Biochemist: The target is a calcium-binding protein from an unclassified Moorena: MGNDTLFGGDGNDTLFGANPLAITPGLNEIDSLIGGSGGDLFVLGDANQAYYDDLGESDFAIITDLNLFEDRIQLHGNSAGYELQEETVILDSGDVVQGLGIYTIQESSGSNDLIGLIENSPIGLDLNDSVFEFV

The starting binder is a nanobody, numbered sequentially: QVQLVESGGGLVQAGGSLRLSCAASGYIELIESVGWYRQAPGKERELVAGIYSNGAITYYADSVKGRFTISRDNAKNTVYLQMNSLKPEDTAVYYCAARLAWDPGGDYWGQGTQVTVSS

Computed backbone of the complex, before any changes:
Amino acid sequence: MGNDTLFGGDGNDTLFGANPLAITPGLNEIDSLIGGSGGDLFVLGDANQAYYDDLGESDFAIITDLNLFEDRIQLHGNSAGYELQEETVILDSGDVVQGLGIYTIQESSGSNDLIGLIENSPIGLDLNDSVFEFV
Amino acid sequence: QVQLVESGGGLVQAGGSLRLSCAASGYIELIESVGWYRQAPGKERELVAGIYSNGAITYYADSVKGRFTISRDNAKNTVYLQMNSLKPEDTAVYYCAARLAWDPGGDYWGQGTQVTVSS
């Protein structure tokens, strides 16, 4: 429990946003993922489920240093299940984070669920970009 | 398939300039982005600069900002790296690599071109 900051450092790293073995990965967590140098994989979901995809909760991963030329973001399913939207989030600390929000589309409601935030994302990034790896 | 060929490397004195070229051929319409990487002996390869095919997104490593400029010429299917104010620390083999739209399976790499900056 609690918000975590994960550092990949140098080299090609795999950073899990949440414990994939938990019943509800990412529940009640806002985690910061810092890949560092090299080609990093930010895991926000696996073949079984999206992480942070909780009904009525503000939990998500923040990717602070994404490099579109080296890194990848792993998501569950396919692009049709997601939407990208610009977001500004105020953390409990009072810090303001701006970026591109990754939302899962909720079929039975009008409210999509935020699972990730790409801090300082370039304008025009969309889900067909090779940075997104769907599994 | 996509093929990439680098050219323009050579020996230059510190403070000088070089322009590298990355010429693309094959199924070039699938190219989403091109990056320039460099690798000095005994070091890991690092991304230096990148550009998307639509030109809207560029990247520069901090060590080269203000000195290097990436650009593309659609008529020649070529991406350029203009390297100004070169330093001995810029000495490396420079590679271009392409990422393809809708294909997360890997990059296509050129053979590399040597850049040597003497003091």
């Amino acid at each position: 429990m609690g918000n975590d900051t994960l550092f990949g450092g140098d080299g090609n790293d795999t950073l899990f946003g949440a414990n994939p073995l938990a019943i509800t990965p990412g529940l009640n967590e806002i985690d910061s993922l810092i890949g560092g140098s090299g080609g990093d994989l930010f895991v926000l979901g696996d073949a079984n489920q999206a992480y942070y995809d909780d009904l009525g909760e503000s939990d998500f991963a923040i990717i602070t240093d994404l490099n579109l030329f080296e890194d990848r973001i792993q998501l569950h399913g396919n692009s049709a299940g997601y939407e990208l939207q610009e977001e500004t989030v105020i953390l409990d600390s009072g810090d303001v984070v701006q970026g591109l929000g990754i939302y899962t589309i909720q079929e039975s409601s009008g409210s999509n669920d935020l699972i990730g935030l790409i801090e300082n994302s370039p304008i025009g990034l969309d889900l067909n970009d090779s940075v997104f790896e769907f599994v | 398939q996509v093929q990439l060929v680098e050219s323009g490397g050579g020996l230059v004195q510190a403070g000088g300039s070089l322009r590298l070229s990355c010429a693309a051929s094959g199924y070039i319409e699938l190219i989403e982005s091109v990056g320039w990487y460099r690798q000095a002996p005994g070091k890991e390869r690092e991304l230096v600069a990148g550009i998307y095919s639509n030109g809207a997104i560029t990247y520069y490593a901090d060590s080269v900002k203000g000195r290097f400029t990436i650009s593309r010429d659609n008529a020649k299917n070529t991406v350029y790296l203009q390297m100004n104010s070169l330093k001995p620390e810029d000495t490396a083999v420079y590679y271009c690599a392409a990422r393809l739209a809708w294909d997360p399976g890997g990059d296509y790499w050129g053979q590399g071109t040597q850049v040597t900056v003497s003091s």

Structural biologist: Every structure and binding effect here is computed rather than measured.

Biochemist: Does the first step, p.Ser33Leu + p.Gly105Asp, make a better binder?

Structural biologist: No, a far poorer one is predicted, with no reliable binding pose. Originally, Ser33 in CDR1 rests against the target's Phe69, and Gly105 in CDR3 grazes its Arg72. Leucine may crowd Phe69, or aspartate may restrict a flexible loop. The starting design remains the incumbent.

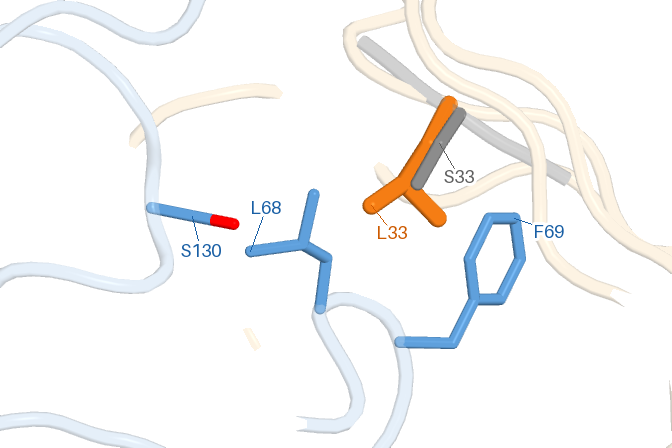
The p.Ser33Leu site is shown with target Leu68, Phe69 and Ser130, the old side chain gray, the new orange and the target blue. In every panel, a dashed line is a polar contact in that particular model; some don't hold up in repeat predictions, and the text doesn't count them.

Biochemist: Does p.Glu32Asp + p.Arg99Lys + p.Trp102Asn reduce affinity?

Structural biologist: Yes, predicted affinity falls sharply. In the incumbent, Glu32 hydrogen-bonds to target Ser130, Arg99 bonds to the target backbone at Leu68, Glu70 and Asp71, and Trp102 lies against target Asn128. Smaller side chains might lose that reach, but the variant cannot be placed well enough to tell.

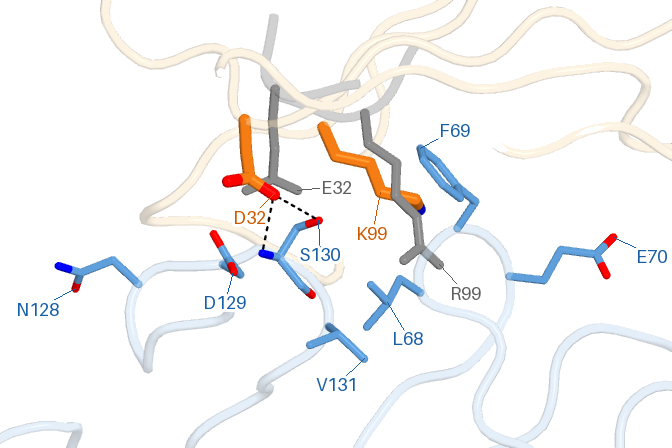
Here p.Arg99Lys + p.Glu32Asp appears with target Phe69, Glu70, Asp129 and Ser130.

Biochemist: How would you describe the impact of p.Glu32Tyr + p.Gly50Val + p.Trp102Tyr?

Structural biologist: Strongly negative in the prediction, and no convincing complex emerges. Gly50 in CDR2 only brushes target Phe69, yet valine may not fit there. The tyrosines could also disturb the contacts with target Ser130 and Asn128.

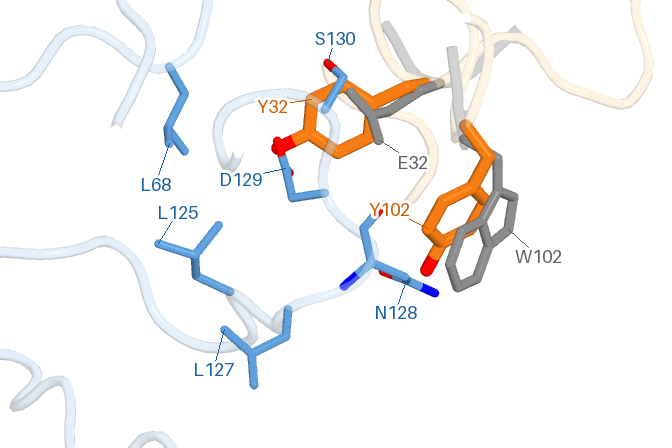
Overlaid on the earlier pose, p.Glu32Tyr + p.Trp102Tyr is drawn with target Asn128, Asp129 and Ser130.

Biochemist: How does p.Arg99Lys + p.Trp102Asn + p.Asp107Lys change binding?

Structural biologist: It boosts predicted binding and becomes the incumbent. Arg99 sits near the target's likewise positive Arg72, whereas Lys99 trades the backbone bonds for contact with target Phe69 and a hydrogen bond to Ser130. Asn102 still meets target Asn128 and adds a bond between their backbones. Position 107 shifts its faint contact from target Arg72 to Phe69, and binder Pro104 loses its backbone bond to Arg72.

Less repulsion may help. Since the second step shares two of these substitutions, the difference lies in keeping Glu32, adding Lys107, or both.

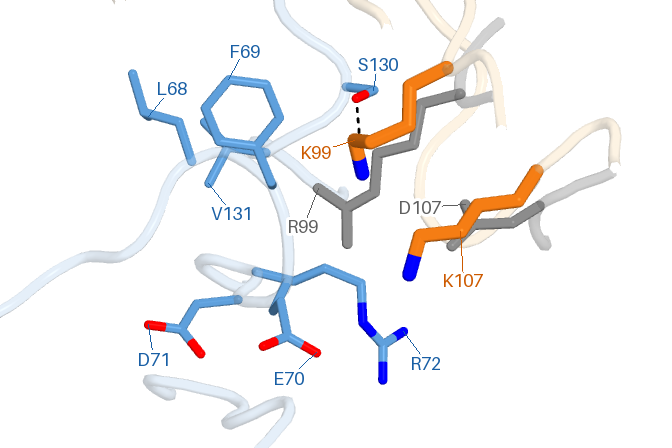
The p.Arg99Lys + p.Asp107Lys sites appear with target Phe69, Arg72 and Ser130.

Biochemist: Is p.Ala101Arg + p.Gly105Arg tolerated without loss of affinity?

Structural biologist: Yes, and modelled affinity even improves, so both carry forward. Ala101 and Gly105 hardly reach the target. Arg101 lies against its Asn128 and forms a salt bridge with Asp126, while Arg105 forms one with Glu133. Pairing with these acids plausibly outweighs placing Arg105 near target Arg72.

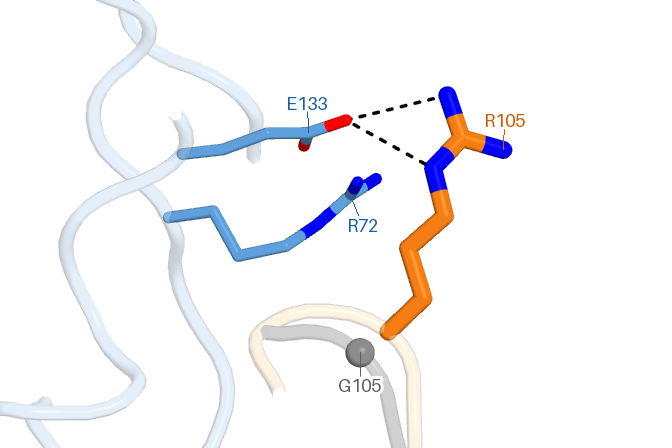
This view shows p.Gly105Arg with target Arg72 and Glu133.

Biochemist: Is binding worse or better with p.Tyr52Leu + p.Asn102Leu + p.Pro104Ile?

Structural biologist: Much worse, as computed, with no dependable pose. The incumbent's Tyr52 covers target Leu68 and Phe69 and hydrogen-bonds to Asp129, and leucine has neither its ring nor its hydroxyl. Replacing Asn102 and Pro104 may also reshape CDR3 where it meets target Asn128, Phe132 and Glu133.

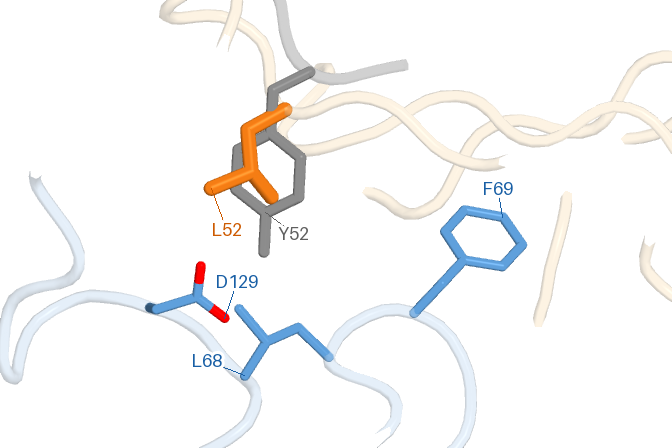
Here p.Tyr52Leu appears with target Leu68, Phe69 and Asp129.

Biochemist: Is the p.Gly50Arg + p.Tyr52Phe version better than the incumbent?

Structural biologist: No, it is predicted to be far poorer, and its placement is uncertain. Phenylalanine keeps the ring but lacks the hydroxyl for bonding to target Asp129, while arginine adds bulk and charge beside target Phe69. Either could be responsible.

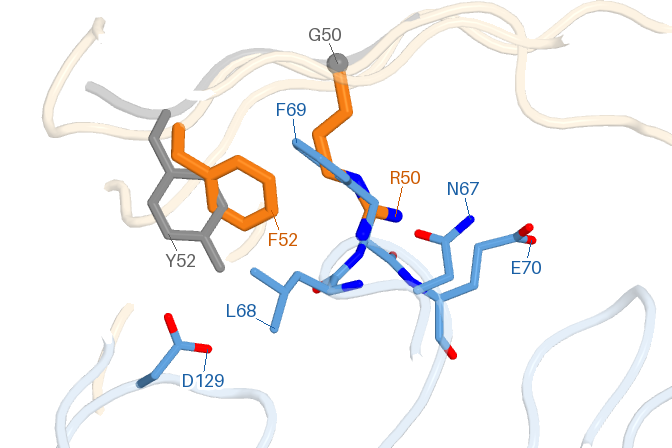
On the earlier pose, p.Tyr52Phe + p.Gly50Arg is drawn with target Leu68, Phe69 and Asp129.

Biochemist: Does p.Gly55Ile + p.Ile57Val + p.Asp103Glu reduce affinity?

Structural biologist: No, it raises predicted affinity, giving a new incumbent. Gly55 has no lasting contact, but Ile55 reaches target Gly124. Val57 keeps isoleucine's contacts with target Leu68 and Pro122 and adds Phe69. Position 103 skims target Ser130 either way, so fuller nonpolar packing by CDR2 seems the likeliest explanation, though no substitution is isolated.

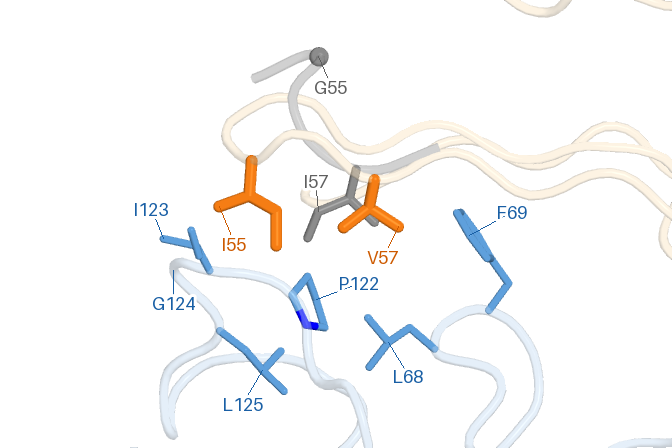
The p.Ile57Val + p.Gly55Ile sites appear with target Leu68, Phe69, Pro122 and Gly124.

Biochemist: What is the impact of p.Glu32Met + p.Pro104Leu + p.Arg105Lys?

Structural biologist: Very negative, the prediction suggests, leaving no trustworthy complex. Methionine cannot reproduce Glu32's hydrogen bonds to target Ser130. Pro104 and Arg105 both lean on target Glu133, and although lysine keeps the charge, the altered loop may no longer present it suitably.

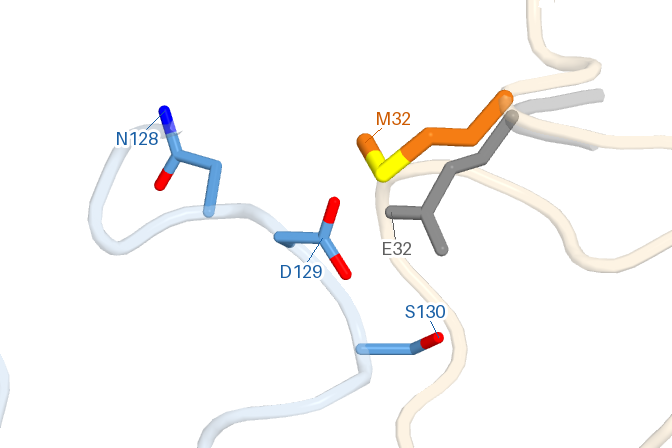
This view shows p.Glu32Met with target Asn128, Asp129 and Ser130.

Biochemist: Briefly, what does p.Gly50Ile + p.Val57Leu + p.Pro104Asp do to binding?

Structural biologist: It severely erodes predicted binding, and no clear pose remains. Isoleucine and leucine may overfill the space Gly50 and Val57 occupy beside target Phe69. Aspartate would also put a negative charge where proline meets the target's acidic Glu133.

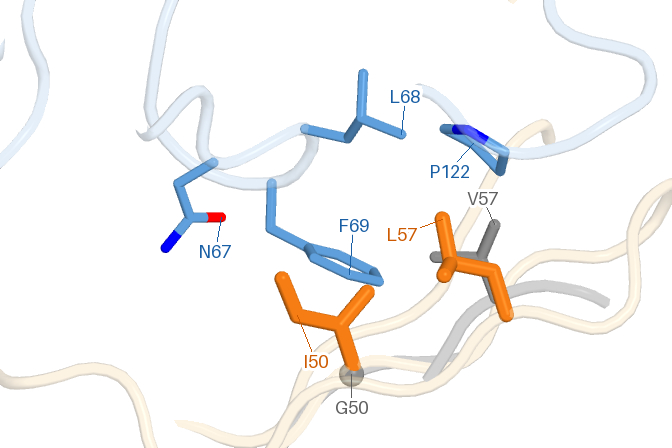
Laid onto the earlier pose, p.Val57Leu + p.Gly50Ile appears with target Leu68, Phe69 and Pro122.

Biochemist: Is p.Gly50Phe + p.Lys99Trp tolerated?

Structural biologist: No, much of the computed affinity is lost, along with any reliable placement. Gly50 and Lys99 both border target Phe69, so large rings probably crowd it. Lysine's hydrogen bond to target Ser130 is presumably sacrificed too.

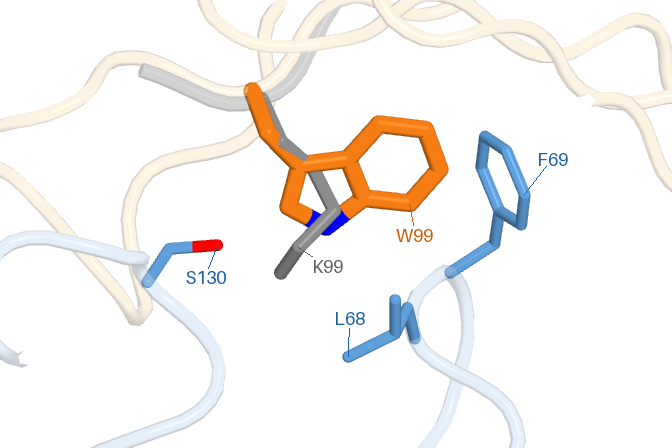
Here p.Lys99Trp is superimposed on the earlier pose with target Leu68, Phe69 and Ser130.

Biochemist: Is binding worse or better with p.Gly50Glu + p.Tyr59Gln?

Structural biologist: Far worse in the model, which finds no convincing arrangement. Tyr59 lays its ring against target Phe69, with Gly50 close by. Removing that ring and introducing an acid probably suits this hydrophobic spot poorly.

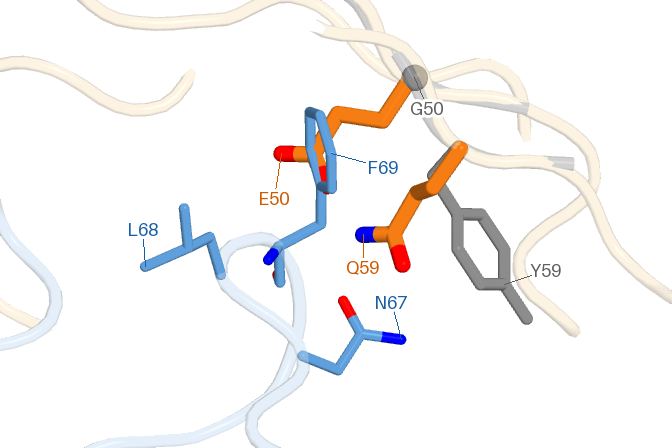
The earlier pose carries p.Tyr59Gln + p.Gly50Glu, shown with target Asn67, Leu68 and Phe69.

Biochemist: Does p.Ser33Arg + p.Ile55Met beat the incumbent?

Structural biologist: No, it is a much poorer predicted binder. Arg33 keeps contact with target Phe69 and adds hydrogen bonds to Ser130 and the Leu68 backbone. Met55 reaches target Leu125 as well as Gly124, and binder Tyr59 gains target Asn67. However, the binder's Val57, Lys99 and Arg105 lose their packing against Leu68, Phe69 and Glu133, respectively. The added bulk may displace more valuable contacts.

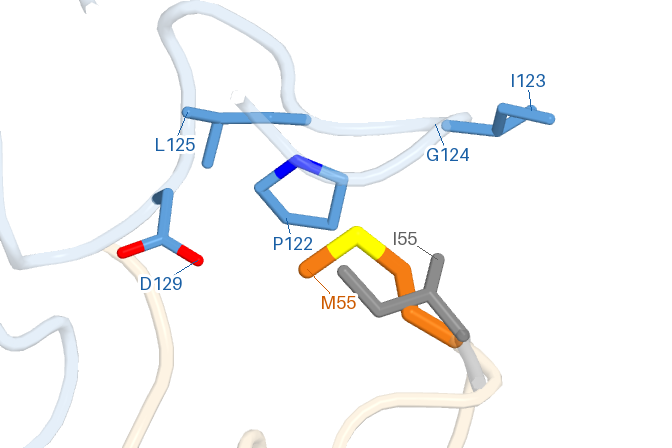
This view shows p.Ile55Met with target Pro122, Gly124 and Leu125.

Biochemist: Does p.Leu30Ser + p.Glu32Asp + p.Glu103Asp lower affinity?

Structural biologist: Yes, it lowers predicted affinity. Before and after, position 30 has no stable contact and position 103 only grazes target Ser130. Asp32 keeps the hydrogen bonds to Ser130 but no longer nestles against it, and Lys99 shifts its packing from target Phe69 to Ser130. With binder Tyr59 and Pro104 gaining target Asn67 and Phe132, the contacts do not clearly explain the decline.

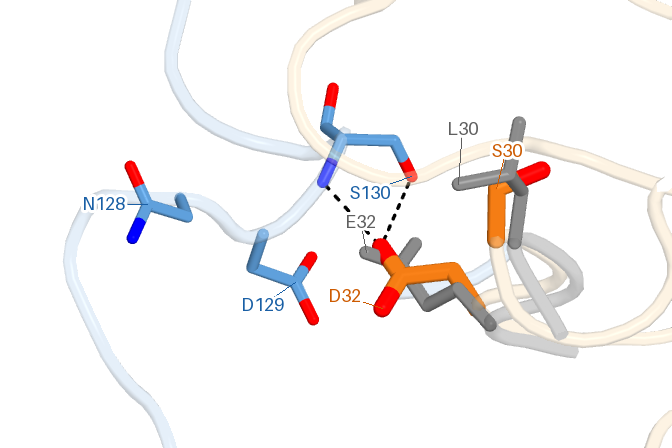
The p.Glu32Asp + p.Leu30Ser sites appear with target Asn128, Asp129 and Ser130.

Biochemist: How would you describe the effect of p.Ser33Leu + p.Arg101Ala?

Structural biologist: Heavily negative, as predicted, without a credible pose. Alanine cannot make Arg101's salt bridge to target Asp126, and leucine may again be too large for serine's place against target Phe69.

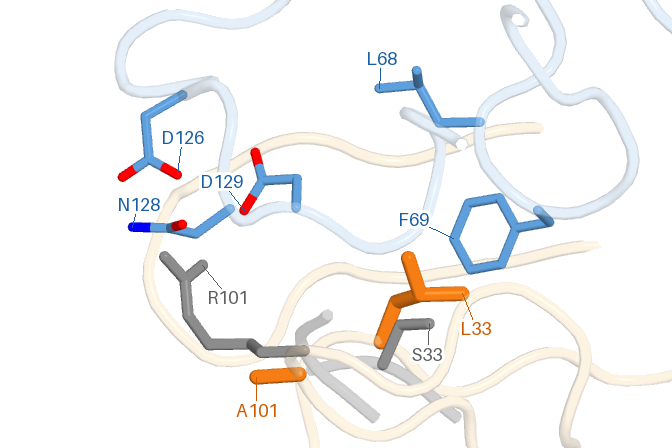
Here p.Ser33Leu + p.Arg101Ala appears with target Phe69, Asp126 and Asn128.

Biochemist: Which design comes out best?

Structural biologist: The one from the eighth step, which also inherits the substitutions of the fourth and fifth. It is predicted to bind far better than the start, with moderate confidence in its interface: QVQLVESGGGLVQAGGSLRLSCAASGYIELIESVGWYRQAPGKERELVAGIYSNIAVTYYADSVKGRFTISRDNAKNTVYLQMNSLKPEDTAVYYCAAKLRNEPRGKYWGQGTQVTVSS

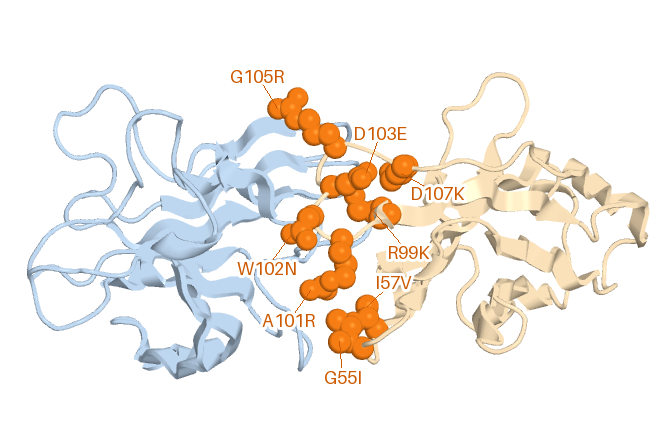
The final complex shows the target in pale blue and the binder in pale orange, with changed side chains as orange spheres.

Biochemist: What does this target want from a binder?

Structural biologist: The predictions favor surrounding target Phe69 with aromatic Tyr52 and Tyr59, aliphatic Leu47 and Val57, and the long chain of Lys99, while nonpolar Ile55 extends to target Gly124. They favor hydrogen bonds from Glu32 and Lys99 to target Ser130, from Tyr52 to Asp129, and from the Asn102 backbone to Asn128. Arginines at binder positions 101 and 105 complement the target's Asp126 and Glu133.

They disfavor enlarging the binder's Ser33 or Gly50, and replacing its Glu32, Tyr52 or Pro104. Every such variant fares worse, although each carries other substitutions, so these individual preferences remain inferences.